The starting design was a 125-residue nanobody directed at the acid stress-induced BolA-like protein IbaG/YrbA from Gammaproteobacteria.

Target sequence: MSADEVKALLEQALPDTTFEVEGGGAKFSVRAIGDIFAGKRPVQRQQTIYGVLNDKIASGEIHAVTMALFTPDEWSAQEN

Starting nanobody: QVQLVESGGGSVQAGGSLRLSCVASGDIDYIPIFGWFRQAPGKEREGVAALDLVADKTYYADSVKGRFTVSLDNAKNTVYLQMNSLKPEDTALYYCAATTEVTLRALDVEDYKYWGQGTQVTVSA

Structure prediction before any mutation:
């Protein structure tokens, strides 16, 4: 899969969340910013993304995903 | 930063049991997968067992399947490896490891970022 295809899957499933996807071949890095993560522990946030990509990970189209998952407030705090 | 500290290694006769422990500390909230690896003298480090917290799955090498069990105690942040029916071929230095990647290759050494110091397991005939 391509990074654009992974991004499209995520955007279709979670339209209120902002995604940036890098990588290619079979390894990807996902940054997501969304209110959907509010009140969730880090593993629960990863489970949300895994739930969207599950079939592609199970099929081997995606071998590995690294995740950086923020609420909008958390993301804004990093930028100054 | 993640710290992993193994314990529970020792010497046992073939057919015996040992339980290894791995205490995890530091920035562990985002760790999706913990793994156990081993390295026998003169051999490459190989995957033994892994626990995927995101996919809720366990993985085992064929050589240990049915004999070893990986588990987690969330309250103690401790990963266990229960080793039953031990064989001399299980003699190795056993490592606890953690990765930040969600992956199907949970037994691949190259996917793991954090490692413990290892605990020796010796199984005599």
């Amino acid at each position: 899969m391509s990074a654009d295809e992974v991004k499209a899957l995520l955007e279709q499933a979670l339209p209120d969340t902002t995604f940036e996807v890098e990588g290619g071949g079979a390894k990807f890095s996902v940054r997501a910013i969304g209110d959907i993560f509010a009140g969730k522990r880090p593993v629960q946030r990863q489970q949300t993304i895994y739930g969207v990509l599950n079939d592609k990970i199970a099929s081997g189209e995606i071998h590995a995903v690294t995740m950086a998952l923020f609420t909008p407030d958390e993301w804004s705090a990093q930028e100054n | 930063q993640v710290q992993l500290v193994e314990s529970g290694g020792g010497s046992v006769q073939a057919g015996g049991s040992l339980r290894l422990s791995c205490v995890a500390s530091g920035d562990i909230d985002y760790i999706p997968i913990f793994g156990w690896f081993r390295q026998a003298p003169g051999k490459e480090r190989e995957g033994v067992a892994a626990l995927d917290l995101v996919a809720d799955k366990t993985y085992y090498a064929d050589s240990v399947k049915g004999r070893f069990t990986v588990s987690l105690d969330n309250a103690k942040n401790t990963v266990y490896l229960q080793m039953n029916s031990l064989k001399p071929e299980d003699t190795a230095l056993y490592y606890c490891a953690a990765t930040t990647e969600v992956t199907l290759r949970a037994l691949d050494v190259e996917d793991y970022k954090y490692w413990g110091q290892g605990t020796q397991v010796t199984v005599s005939a």

Residues are numbered sequentially along each chain, not by an antibody scheme. All structures and effects described here came from modelling, and none was checked by experiment.

CDR1 and CDR2 lay along a target helix. The binder's Asp29 and Tyr30 met the target's Pro42, and Tyr30 also contacted target Gln46, with hydrogen bonds to that residue and to the backbone of Leu69. Binder Val54 sat against target Gln46, Gln47 and Tyr50, and binder Ala55 against Tyr50.

CDR3 ran beside a target strand. Its Val102 paired backbones with target Val65 and touched Tyr50 and Met67. Binder Glu101 and Thr103 flanked target Ala64, with Thr103 hydrogen-bonded to the backbone of target His63, while binder Leu104 reached target Ile57 and Ala58. The target's Lys27 formed a salt bridge with binder Asp111 and lay close to binder Arg105.

D29V, in CDR1, was predicted to weaken binding, so the starting design remained the incumbent, the best so far. The aspartate had rested against target Pro42. With valine the complex could not be modelled reliably, leaving no new contacts to interpret.

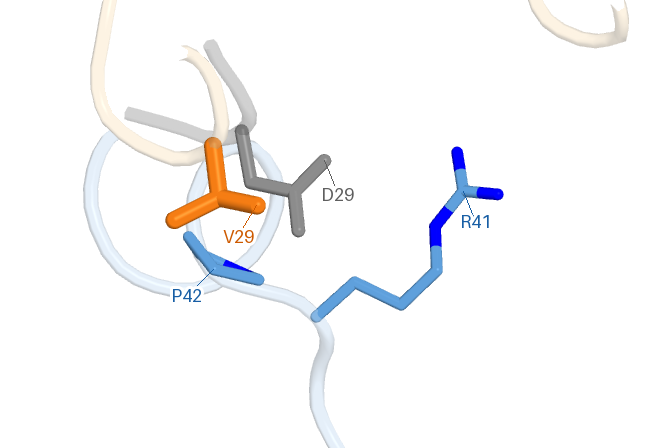
D29V beside target Arg41 and Pro42, with the old side chain in gray, the new one in orange and target residues in blue. Each close-up shows one of several predicted models, with close polar atoms joined by dashes; the text counts only contacts that most of the models share.

Predicted affinity also fell with D29T, which was dropped. Again no dependable placement emerged. Threonine has valine's branched shape but carries a hydroxyl, so restoring some polarity beside target Pro42 was apparently not enough.

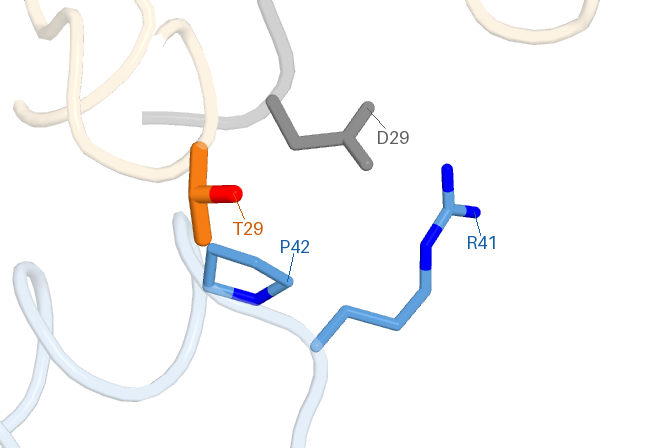
D29T with target Arg41 and Pro42.

L53P, in CDR2, lowered predicted affinity and was set aside. The leucine had only grazed target Val43 and Gln47, yet the proline variant had no clear binding mode. Proline restricts the backbone and removes an amide hydrogen, which may have distorted the loop just before binder Val54.

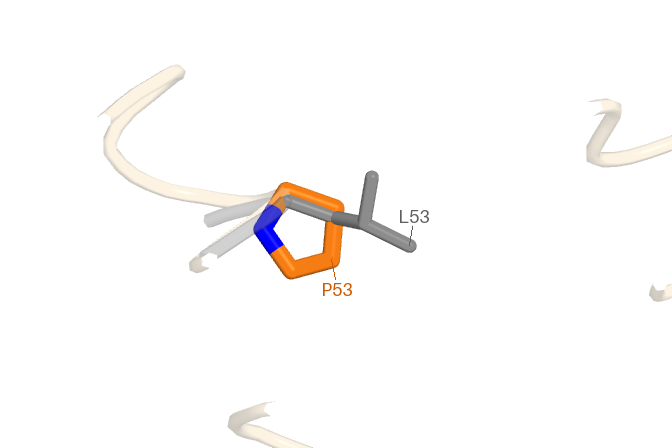
L53P, with no target residue near enough to be drawn.

R105Y, in CDR3, was predicted to strengthen binding greatly and became the incumbent. The arginine had held a positive charge near target Lys27. The tyrosine instead lay against target His63, and binder Asp111 gained a hydrogen bond to that histidine. Relief of charge repulsion and the new ring contact probably both contributed.

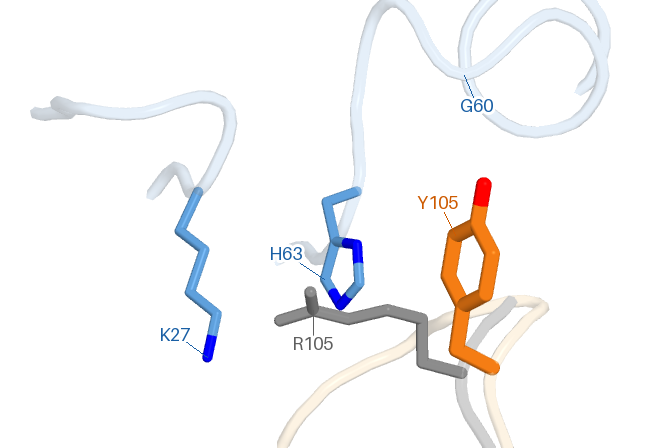
R105Y with target Lys27, Gly60 and His63.

With V54F, predicted affinity fell sharply, and the incumbent stood. Valine had fitted against Gln46, Gln47 and Tyr50 on the target helix, whereas the phenylalanine variant could not be docked with any certainty. The ring was plausibly too large for that space.

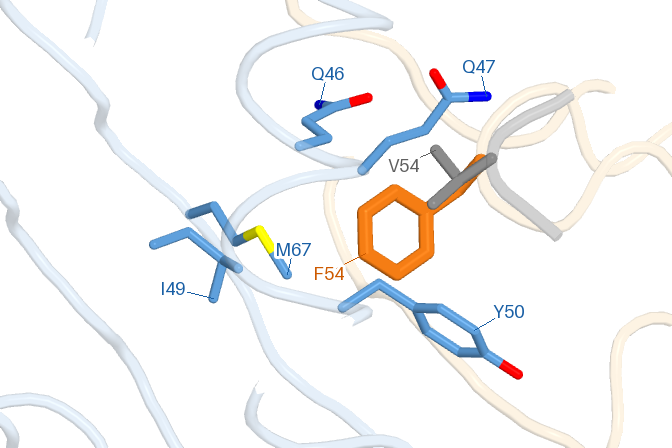
V54F with target Gln46, Gln47, Ile49, Tyr50 and Met67.

T100R, in CDR3, raised predicted affinity by a large margin and was carried forward alongside R105Y. The contacts did not explain the gain. Arginine, like threonine, only brushed Val65 and Thr66 on the target strand, and binder Tyr30 actually lost its hydrogen bond to the backbone of target Leu69.

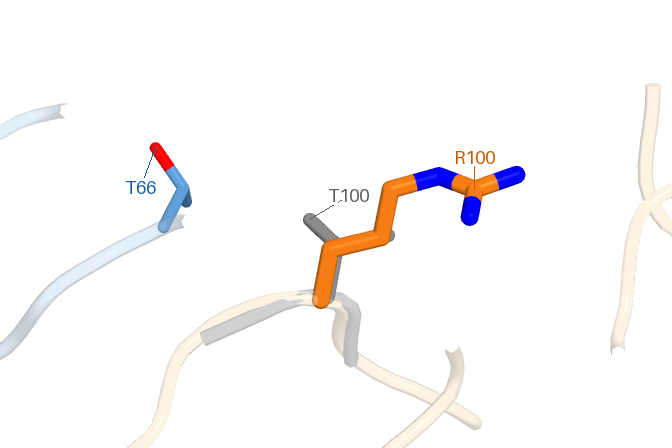
T100R with target Thr66.

D29A left predicted affinity essentially unchanged and was not adopted. Alanine kept the contact with target Pro42, suggesting that the aspartate's charge was dispensable and that valine and threonine had suffered from their shape.

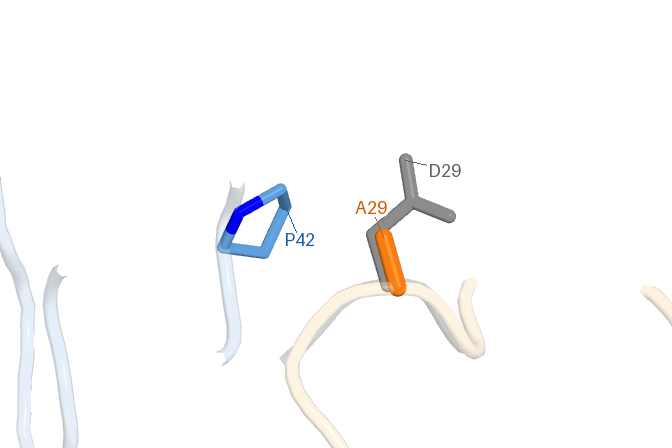
D29A with target Pro42.

Predicted affinity rose with D111E, which joined the incumbent as its third mutation. The CDR3 glutamate kept both of the aspartate's interactions, the salt bridge to target Lys27 and the hydrogen bond to target His63. Its extra methylene may have let the carboxylate reach the same partners with better geometry.

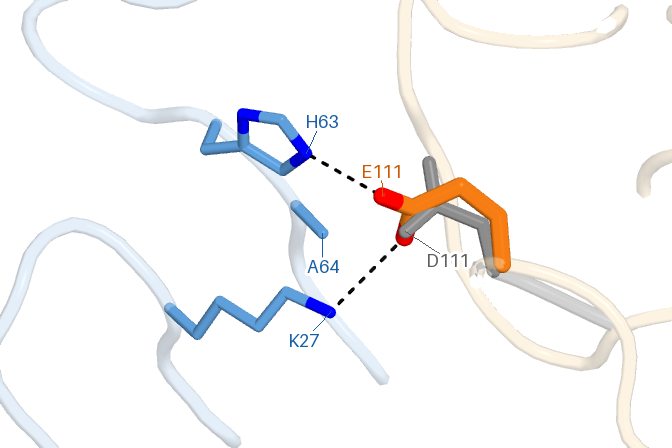
D111E with target Lys27, His63 and Ala64.

Y105L was predicted to weaken binding, and the tyrosine stayed. Leucine lost the contact with target His63 and found no lasting replacement. Since both residues are neutral, this suggested that tyrosine offered more than the removal of arginine's charge, probably a flat ring able to reach the histidine.

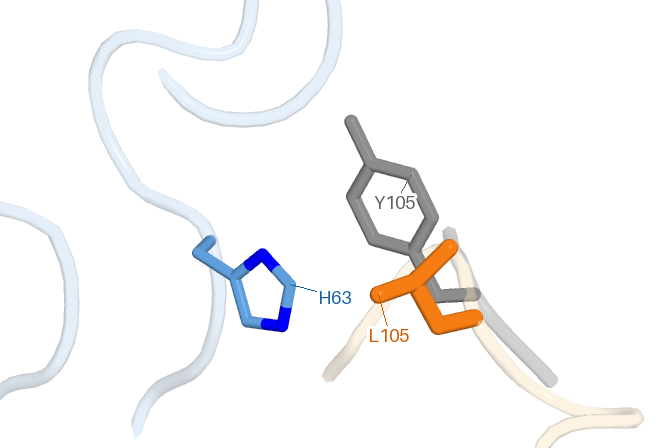
Y105L with target His63.

V54M brought a steep fall in predicted affinity and was rejected. Methionine still touched target Gln46, Gln47 and Tyr50, but the backbone of binder Tyr30 lost its hydrogen bond to Gln46. The longer side chain may have disturbed how the neighbouring CDR1 sat on the helix.

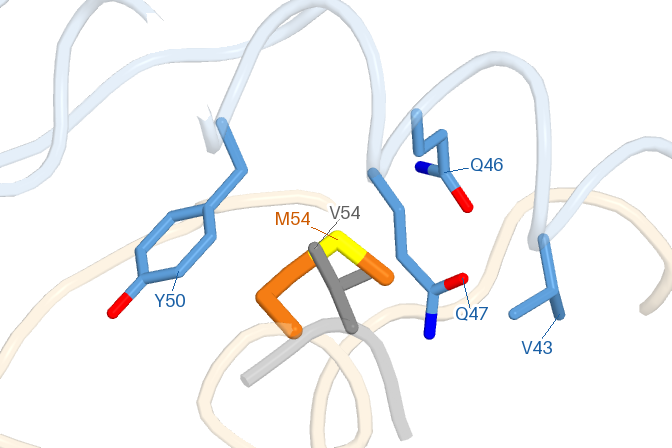
V54M with target Val43, Gln46, Gln47 and Tyr50.

For V54I, predicted affinity held about level, so valine was retained. Isoleucine preserved the contacts with target Gln46, Gln47 and Tyr50, and added one with Val43 and a backbone hydrogen bond to Gln47, to no net benefit. Taken with phenylalanine and methionine, this pointed to a site suited to compact, beta-branched side chains.

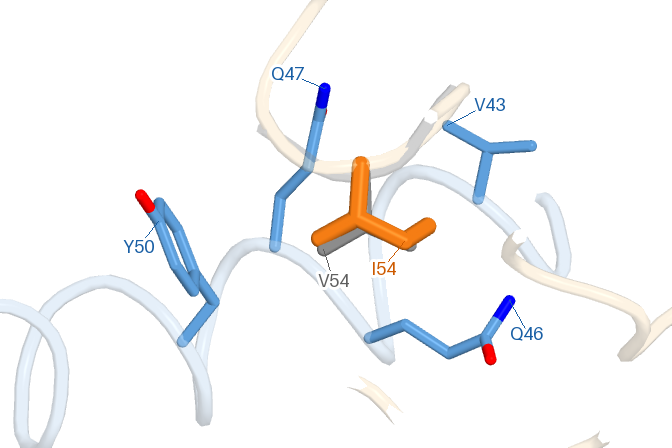
V54I with target Val43, Gln46, Gln47 and Tyr50.

T103D, in CDR3, was predicted to weaken binding severely and went no further. The threonine had hydrogen-bonded to the backbone of target His63 and rested against Ala64. The aspartate variant gave no trustworthy model of the complex. A carboxylate cannot normally donate a hydrogen bond as a hydroxyl can, and may have been costly to bury against the target backbone.

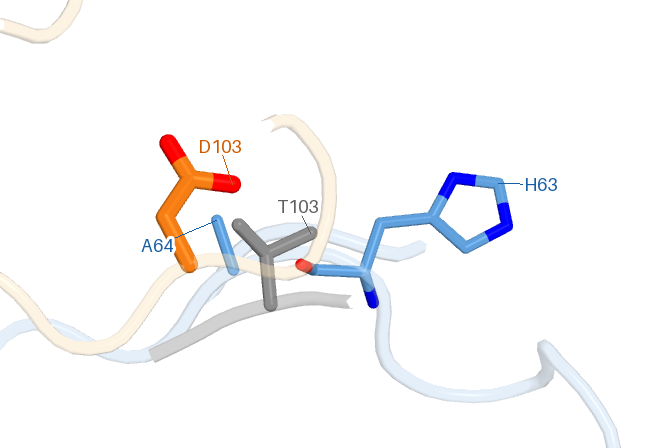
T103D with target His63 and Ala64.

Predicted affinity fell with V102F, leaving the incumbent in place. Phenylalanine kept the backbone pairing with target Val65 and the contact with Met67, but exchanged target Tyr50 for Gln46. Binder Val54 also gained a backbone hydrogen bond to target Gln47. The smaller valine seemed the better fit between the target's helix and strand.

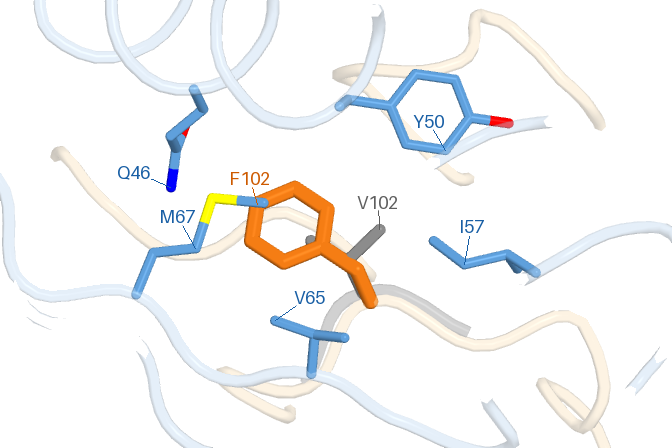
V102F with target Gln46, Tyr50, Ile57, Val65 and Met67.

L53E made no appreciable difference to predicted affinity and was not kept. Leucine's glancing contacts with target Val43 and Gln47 gave way to a hydrogen bond from the binder's backbone to Gln47. Tolerance of so different a side chain supported the idea that proline's problem had been its backbone.

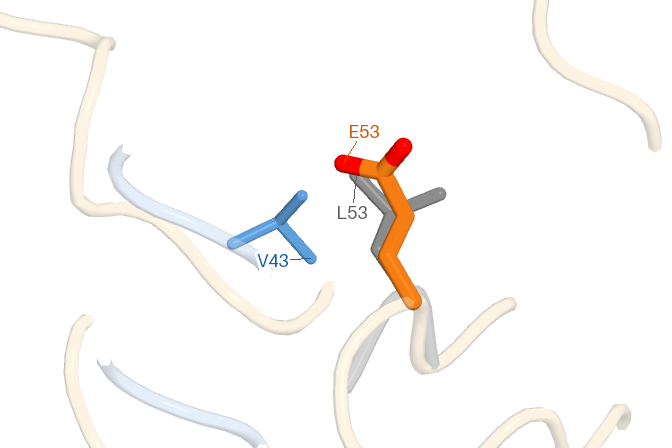
L53E with target Val43.

K57L, in CDR2, left predicted affinity about where it was, and the incumbent was unchanged. Neither lysine nor leucine engaged the target consistently, so the added hydrophobicity had no evident partner. Binder Leu104 lost its contact with target Ala58, without obvious cost.

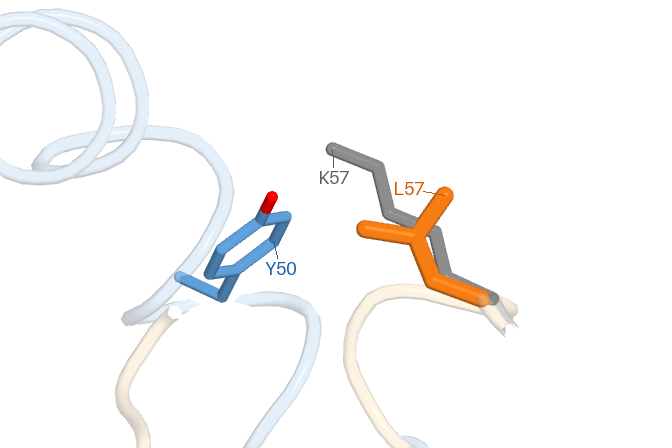
K57L with target Tyr50.

D29I was predicted to weaken binding and was discarded, although isoleucine still touched target Pro42. The contacts alone did not show why. Valine, threonine and isoleucine all branch at the beta carbon, however, and that branching may have crowded the proline or strained CDR1.

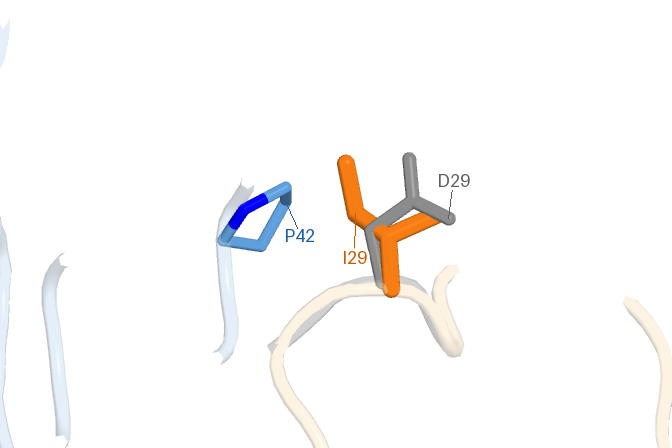
D29I with target Pro42.

D29A, retried on the incumbent that now included D111E, again left predicted affinity much the same, and aspartate remained. The contact with target Pro42 persisted, consistent with a position that accepted a small side chain without gaining from it.

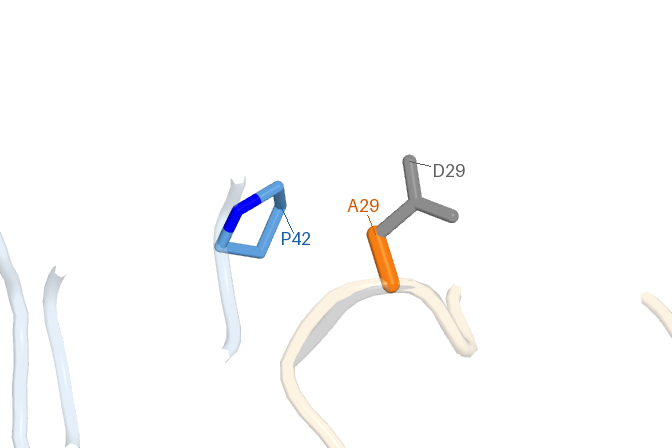
D29A with target Pro42.

The best design overall was T100R+R105Y+D111E, predicted to bind far more strongly than the starting nanobody.

Final nanobody: QVQLVESGGGSVQAGGSLRLSCVASGDIDYIPIFGWFRQAPGKEREGVAALDLVADKTYYADSVKGRFTVSLDNAKNTVYLQMNSLKPEDTALYYCAATREVTLYALDVEEYKYWGQGTQVTVSA

Its interface was modelled with confidence, and all three mutations lay in CDR3. Binder Tyr105 and Glu111 both engaged target His63, while binder Glu101, as well as Glu111, now formed a salt bridge with target Lys27.

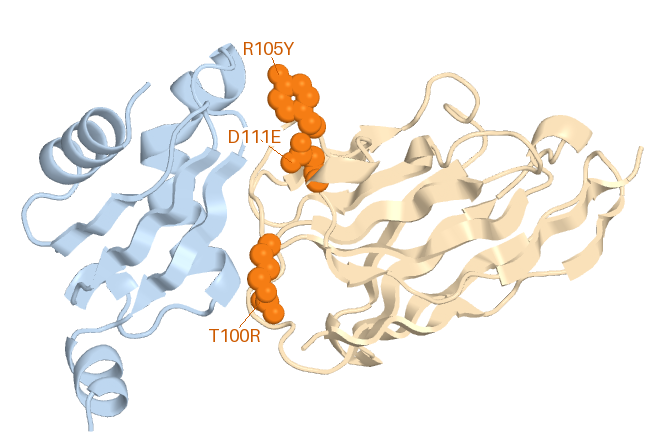
The whole final complex, with the target in pale blue, the binder in pale orange and side chains that differ from the start as orange spheres.

Around the target's Lys27 and His63, the predictions favored acidic and aromatic partners: glutamate over aspartate at binder position 111, and tyrosine over arginine or leucine at 105. Along the target strand they favored valine over phenylalanine at binder 102, paired with Val65, and threonine over aspartate at 103, bonded to the His63 backbone. Arginine was strongly preferred to threonine at binder 100, for reasons that remained unclear.

On the target helix, the surface formed by Gln46, Gln47 and Tyr50 suited valine or isoleucine at binder 54, and Pro42 suited aspartate or alanine at 29. Binder Tyr30, Ala55, Glu101 and Leu104 also carried the interface but were never varied, while binder 53 and 57 each tolerated a change in charge. The predictions argued against beta-branching at binder 29, proline at 53, long or aromatic side chains at 54, and a positive charge at 105 beside the target's Lys27.